The starting design is an 87-residue minibinder with three helices, set against the largely helical surface of its target, an ESAT-6-like protein.

Target sequence: MMAGLIRVTPEQLAGVSSQLNGGAASIDATLAQLASQVAPLGSDWAGVGQARFMALYQQWQQSSRSLHQALVDIAMLMRQASVAYEQNDTQVGASFGR

Starting design: PSKEEEKKKFKKLFKKLLKEKKKNVKILNELLELVDKVIKKIPYESNKDLIESILSKKEKAKDILSDEFSKFDEDEFKEFEKELDND

Modelled complex:
């Protein structure tokens, strides 16, 4: 596969990190919105349907929290790549062959 | 009477939960594609551990998506509607 080493910039890597954090924030906002809508219903209704909904909702919460964390983790690693690539770019710029 | 309104609220919330689950799948797939496009442009030999860490986290996210999709589907919604209508 071709290298394309000069085509990516630290800014592009940091931009992807920012988009990943944006996606994580969107998931977190949805979690908060649904939590506010579900909380009152759980206190007022105690049927088989409520129990089933709450079980599925809690599973969805767990999956969404895990997805949020995965996006944050990748965003952090992507930021580290941006910093590392910037250091290499500075080194190459100084010697233009490293 | 109030029971019928509560049933409608739960049906709406269940549909919203289905929609948000599908949205999560779409969001992650789009973001993971972006990650793939960018990390293959990073010099691998000097960033091996970092790139492999990113790929590892990406695979974990894919596993979460696969598991989430299989746990919550249209069949679960139909069972919920049937139970709610019988209540």
């Amino acid at each position: 596969m071709m290298a394309g080493l000069i085509r990516v910039t630290p800014e592009q890597l940091a931009g992807v990190s920012s988009q990943l954090n944006g996606g994580a924030a969107s998931i977190d906002a949805t979690l908060a919105q649904l939590a506010s809508q579900v909380a009152p219903l759980g206190s007022d209704w105690a049927g088989v349907g409520q129990a089933r909904f709450m079980a599925l909702y809690q599973q969805w919460q767990q999956s969404s929290r895990s997805l949020h964390q995965a996006l944050v983790d990748i965003a952090m690693l992507m930021r580290q790549a941006s910093v590392a690539y910037e250091q290499n770019d500075t080194q190459v710029g100084a010697s233009f062959g490293r | 009477p109030s029971k019928e309104e509560e049933k409608k609220k739960f049906k709406k919330l269940f549909k919203k939960l289905l929609k948000e689950k599908k949205k999560n799948v779409k969001i992650l797939n789009e973001l993971l594609e972006l990650v793939d496009k960018v990390i293959k442009k990073i010099p691998y030999e000097s960033n091996k551990d970092l790139i492999e860490s990113i790929l590892s986290k990406k695979e974990k996210a894919k596993d979460i998506l696969s598991d989430e999709f299989s746990k919550f589907d249209e069949d679960e919604f139909k069972e919920f509607e049937k139970e709610l209508d019988n209540d």

The binder's long first helix runs along the target, with F10, F14 and L17 near the target's aromatic residues F53, Y57 and W60, and L28, L31 and V35 on a mostly aliphatic stretch. The second helix follows the target from A81 back to W60, and the third lies by target G49, R52 and F53. All structures and binding outcomes here are computed predictions, so experiments might show something different.

Could L17M give the binder a tighter predicted hold on the target? In the first helix, L17 rests against target Y57 and W60.

Prediction: Yes, a tighter hold. M17 keeps both contacts and also reaches target L34 and F53, probably because its longer, unbranched side chain fits farther into this hydrophobic patch. This variant becomes the running best.

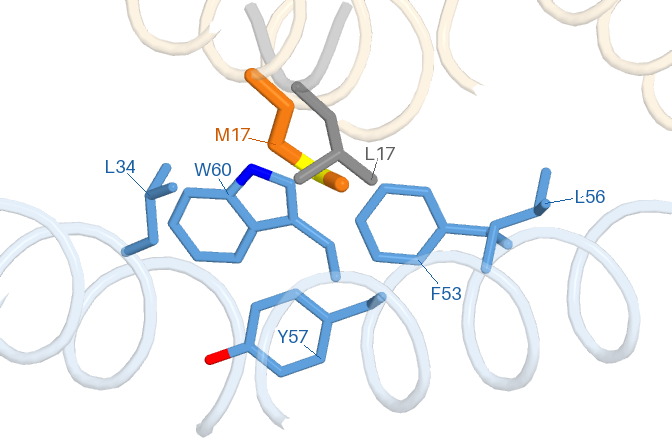
Binder L17M beside target L34, F53, Y57 and W60, with the old side chain gray, the new one orange and target residues blue. In every panel, a dashed line is a polar contact in that particular model; the description keeps to bonds found in a majority of the models.

Does K57E/L84A hurt modelled binding? In the second helix, K57 forms a salt bridge with target D73 and touches I74; in the third, L84 meets target W45 and G49.

Prediction: No, binding is essentially unchanged. E57 puts a like charge near target D73, and A84 retains only target W45. The salt bridge may be dispensable, or new contacts from binder E6 may compensate. Neither substitution is kept.

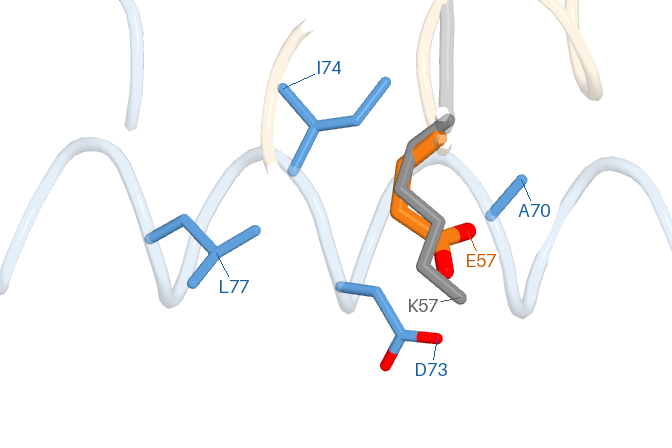
Binder K57E with target A70, D73, I74 and L77.

Imagine the running best with N24L/I27E/S53K/I54M. How would its predicted affinity compare? N24 grazes target S26, I27 and T30, while the binder's own I27 has no lasting contact. S53 and I54 both meet target L77, and I54 also meets target M78.

Prediction: Higher affinity, and all four substitutions carry forward. L24 settles against the residues that asparagine only grazed, E27 hydrogen-bonds to target S26, and K53 and M54 keep their predecessors' partners. Fuller packing may explain the gain, but no single substitution can be credited.

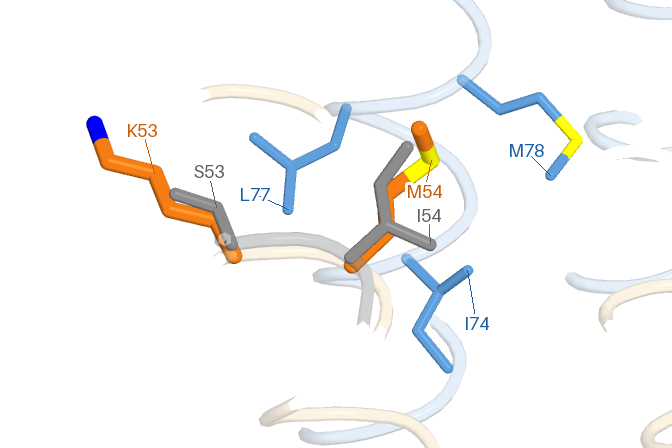
Binder I54M and S53K with target I74, L77 and M78.

Could F10L/L18I/L24N/L34E tighten the modelled hold? All lie in the first helix: F10 contacts target L41, W45, Q50 and F53; L18 has no regular partner; L24 covers target S26, I27 and T30; and L34 meets target V16.

Prediction: No, the hold stays similar, and the variant is set aside. L10 keeps the same neighbours, N24 and E34 make only glancing contact, and binder E27 loses its hydrogen bond. New hydrogen bonds from binder K16 and K71 may offset those losses.

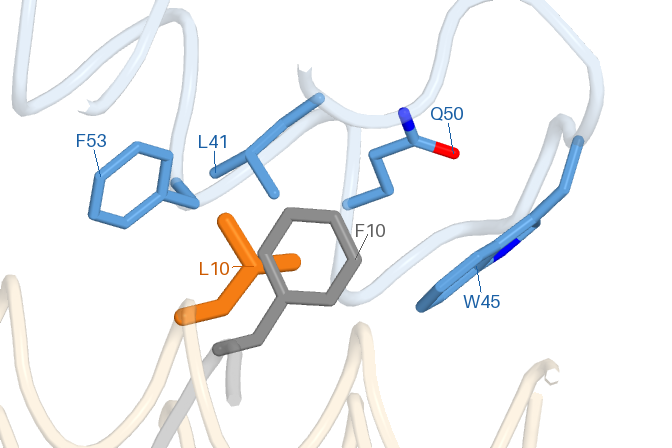
Binder F10L with target L41, W45, Q50 and F53.

Does L50I weaken predicted binding? L50, in the second helix, lies against target L77, Q80 and A81.

Prediction: No, binding is essentially unchanged. Isoleucine reaches the same residues, suggesting that this spot accepts either shape of a similarly sized hydrophobic side chain. The running best keeps L50.

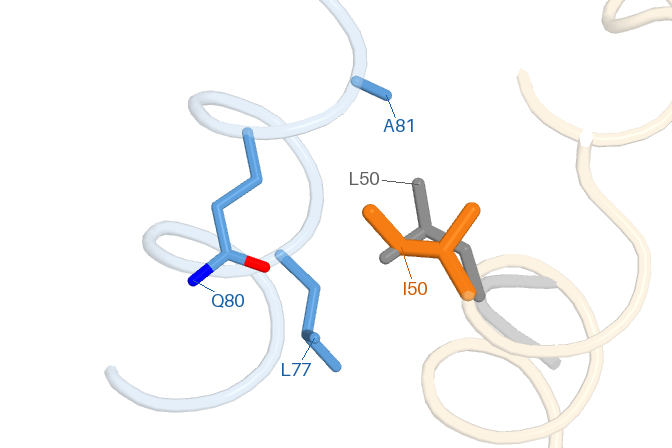
Binder L50I with target L77, Q80 and A81.

Suppose a variant differs from the running best only by I39Q. How would its computed affinity compare? In the first helix, I39 just brushes target M78.

Prediction: Comparable affinity. Q39 makes no persistent contact with the target, and so marginal a position probably has little to lose by turning polar. I39 stays.

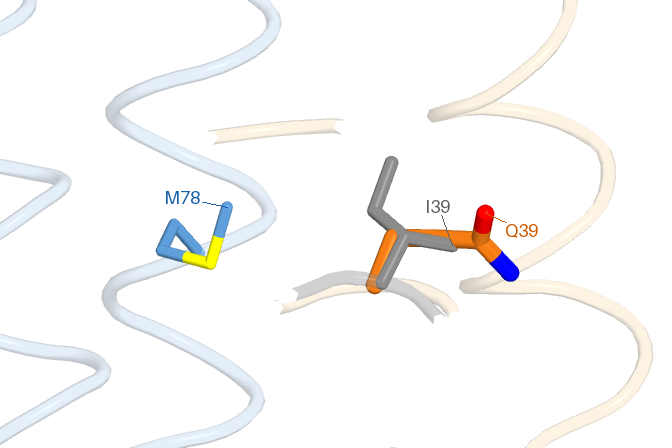
Binder I39Q with target M78.

Could D87S strengthen the predicted hold? D87, the binder's last residue, touches target G47 and hydrogen-bonds to the backbone of target V48.

Prediction: No, the hold stays similar. Serine gives up both interactions, which suggests that these contacts at the chain's end contribute little. D87 is retained.

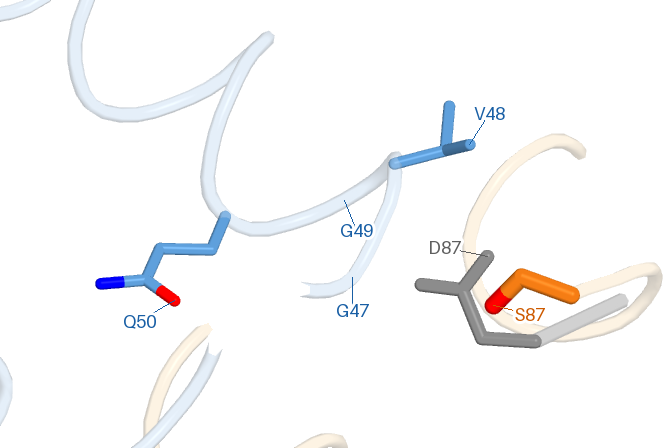
Binder D87S with target G47, V48, G49 and Q50.

Does L28F/K41P hurt computed binding? In the first helix, L28 sits among target G23, I27, L67 and L71, and K41 touches target V8.

Prediction: No, binding is about the same. F28 keeps all those partners except target G23, and P41 adds target R7. Binder L24 and E27 lose contacts while E20, L31 and V35 gain some, so the changes may balance. Neither substitution carries forward.

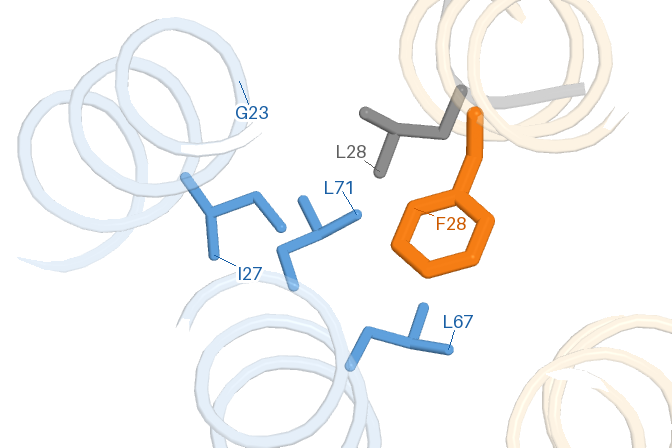
Binder L28F with target G23, I27, L67 and L71.

Picture the running best with K53R alone. How would its expected affinity compare? K53, in the second helix, leans on target L77.

Prediction: Roughly unchanged. Arginine leans on the same leucine, plausibly because both side chains offer a hydrocarbon stretch ending in a positive charge. K53 remains.

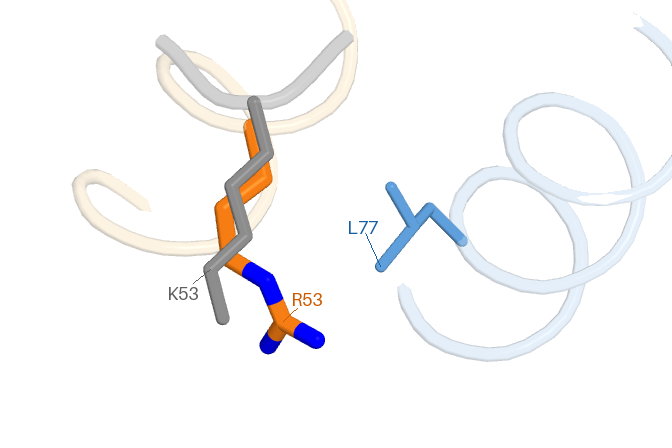
Binder K53R with target L77.

Could L32I/L50E give a tighter modelled hold? L32, in the first helix, lightly touches target L71 and I74, while L50 rests on target L77, Q80 and A81.

Prediction: No, a looser hold, and the pair is dropped. Neither new residue keeps a stable contact with the target. Since isoleucine is tolerated at position 50, a likely cause is placing a charge against a mostly nonpolar patch, although L32I may share the blame.

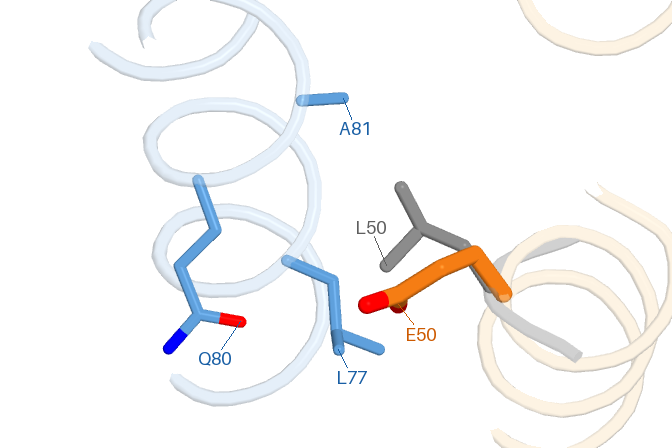
Binder L50E with target L77, Q80 and A81.

Does E83M harm predicted binding? In the third helix, E83 lies along target R52 and forms a salt bridge with it.

Prediction: No, binding is essentially unchanged. Methionine still lies along the arginine but cannot pair with its charge, so this salt bridge appears to add little. The running best keeps E83.

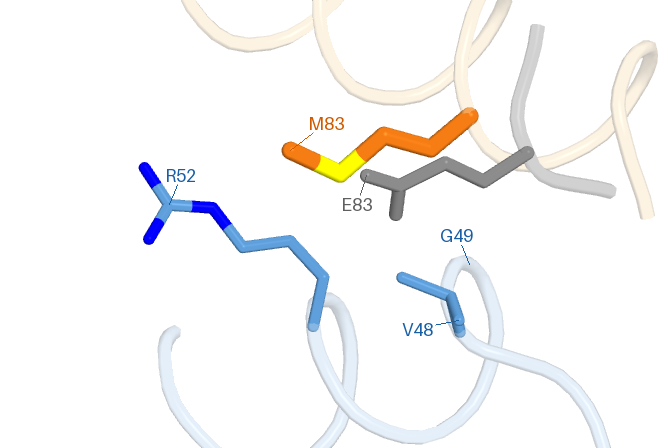
Binder E83M with target V48, G49 and R52.

Imagine adding K21T/F72Y to the running best. How would its modelled affinity compare? K21, in the first helix, skims target W60, and F72, in the loop after the second helix, contacts target L56 and W60.

Prediction: Higher affinity, making this the running best. T21 hydrogen-bonds to target W60. Y72 preserves the ring's contacts and adds hydrogen bonds to the backbone of target L56 and W60, while binder K16 and K71 gain hydrogen bonds to target Q33 and Q59. Adding polar bonds without sacrificing packing probably helps, though the two substitutions' shares cannot be separated.

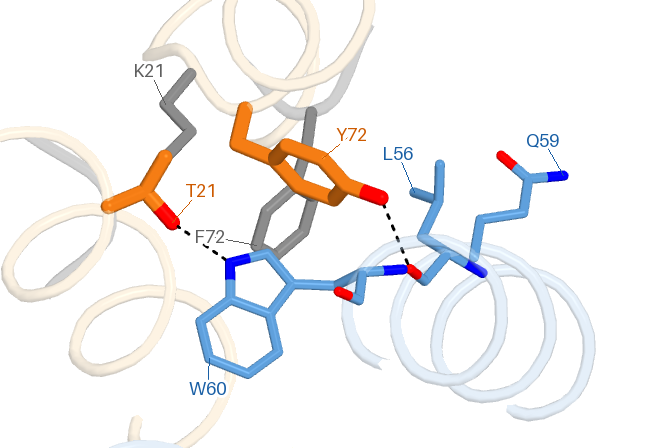
Binder F72Y and K21T with target L56, Q59 and W60.

Could I42M tighten the computed hold? I42, in the loop after the first helix, touches target L13.

Prediction: No, the hold stays similar. M42 touches the same leucine, so one hydrophobic side chain seems to stand in for another. Elsewhere, binder M54 picks up target I74 and binder P43 leaves target Y85. I42 stays.

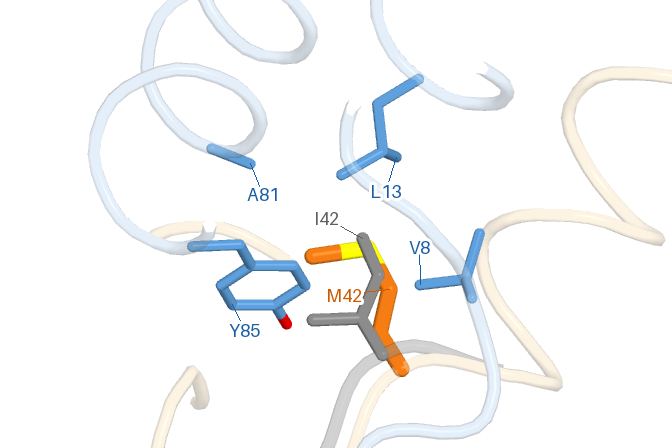
Binder I42M with target V8, L13, A81 and Y85.

Does V35R hurt modelled binding? V35, in the first helix, sits against target L20.

Prediction: Yes, it hurts binding, so V35 is kept. Arginine reaches target V16, I74 and M78 instead, and binder L24 and L28 lose touch with target S26 and G23, respectively. A long, charged side chain probably suits these nonpolar surroundings poorly, even though it reaches more of them.

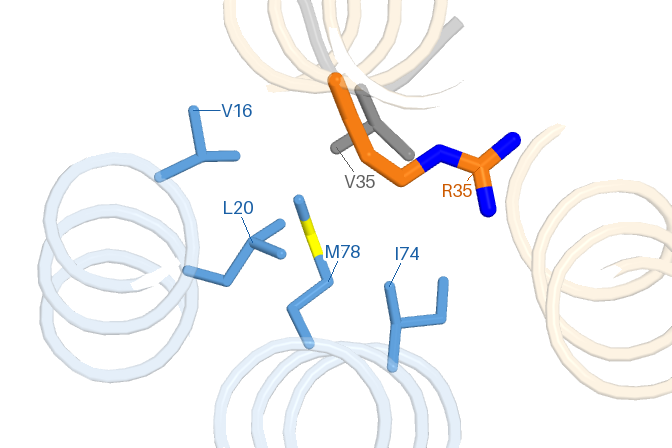
Binder V35R with target V16, L20, I74 and M78.

Consider a variant that differs only by F10L/K58V. How would its predicted affinity compare with the running best? F10 now contacts target L41, Q50 and F53, and K58, in the second helix, grazes target I74.

Prediction: Comparable affinity, and neither substitution is adopted. L10 trades target L41 for W45, and V58 makes firmer contact with target I74. Leucine is again tolerated at position 10, hinting that an aromatic ring is unnecessary there, though both variants include other changes.

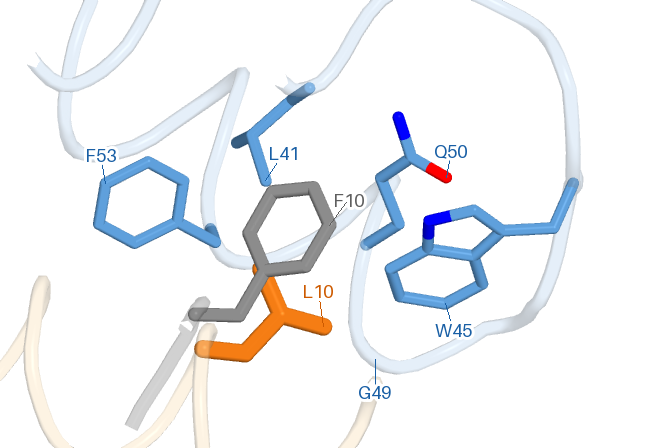
Binder F10L with target L41, W45, G49, Q50 and F53.

Could L13I/E20S/K57W/L84V give a tighter predicted hold? In the first helix, L13 meets target Q37, V38 and F53, and E20 meets target T30. K57 pairs with target D73 and touches I74, while L84 touches target G49.

Prediction: No, a looser hold, and the running best stands. I13 swaps target V38 for L41, S20 makes only faint contact, and V84 shifts to target W45. W57 loses the salt bridge but hydrogen-bonds to the backbone of target A70. Binder K16 also moves from target Q33 to Q37. These mixed changes point to no single cause.

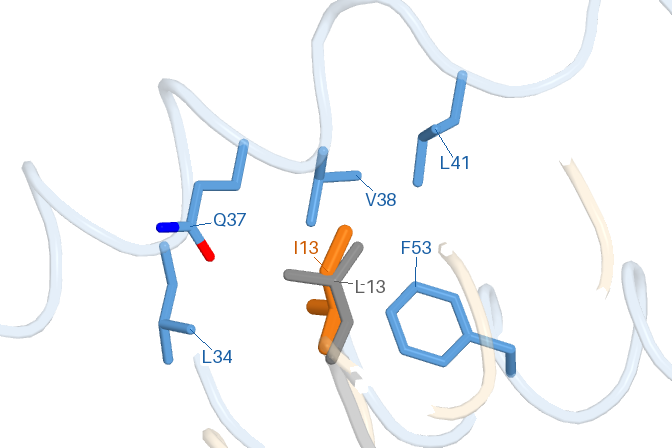
Binder L13I with target L34, Q37, V38, L41 and F53.

Does K16L/M17W/E20N/T21P weaken computed binding? Along the first helix, K16 hydrogen-bonds to target Q33 and touches L34; M17 contacts target L34, F53, Y57 and W60; E20 meets target T30; and T21 hydrogen-bonds to target W60.

Prediction: Yes, binding suffers, and the variant is discarded. L16 and N20 only brush the target, W17 exchanges target F53 for L56, and P21 touches target W60 without a hydrogen bond. Binder E68, K71 and Y72 also lose hydrogen bonds. Proline may distort the helix and tryptophan may crowd the patch, but neither effect is isolated.

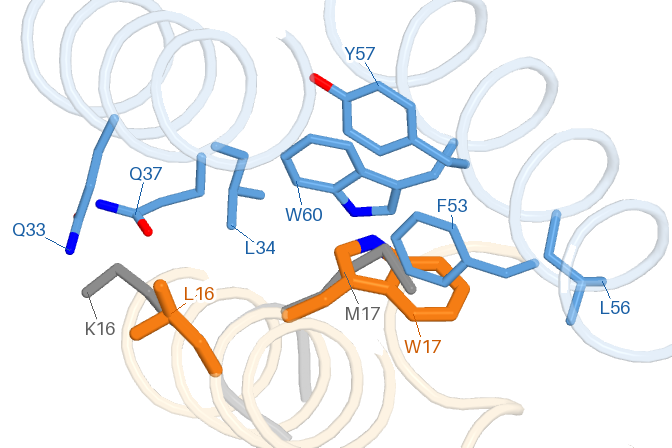
Binder M17W and K16L with target Q33, L34, Q37, F53, L56, Y57 and W60.

The best design overall carries L17M/K21T/N24L/I27E/S53K/I54M/F72Y. It is predicted to bind far better than the starting design, and its interface is modelled with confidence.

Final design: PSKEEEKKKFKKLFKKMLKETKKLVKELNELLELVDKVIKKIPYESNKDLIEKMLSKKEKAKDILSDEFSKYDEDEFKEFEKELDND

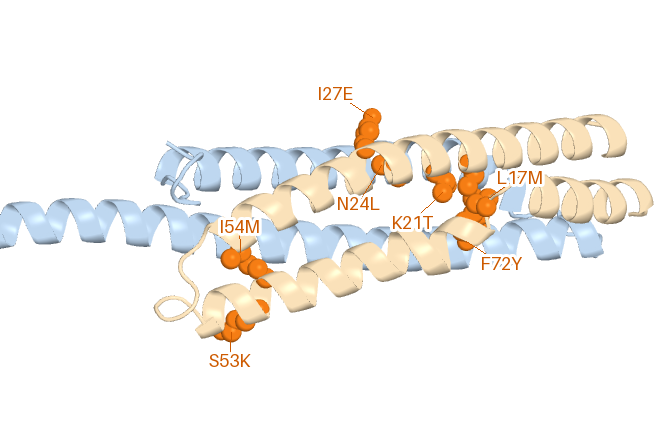
The final complex, with the target pale blue, the binder pale orange and side chains that differ from the start as orange spheres.

For this target, the predictions favor hydrophobic contact along the binder's helices, supported by hydrogen bonds around target W60. The clearest preference is for flexible methionine at binder position 17, reaching target L34, F53, Y57 and W60. Nearby, the hydroxyl-bearing binder residues T21 and Y72 are favored as a pair. Binder L24, E27, K53 and M54 are favored as a group, though the contacts of L24 and E27 can be lost in variants that fare about the same.

Binder position 35 appears to suit a small nonpolar side chain facing target L20, and position 50 a leucine or isoleucine facing target L77 and A81. Binder positions 10, 28 and 42 accept the other hydrophobic residues tried, while the salt bridges from 57 and 83 and the terminal contacts from 87 seem less important. The predictions argue against arginine at 35 and, less certainly, against glutamate at 50 or remodelling the first helix between 13 and 21 with several substitutions that sacrifice its contacts, such as a set including tryptophan and proline.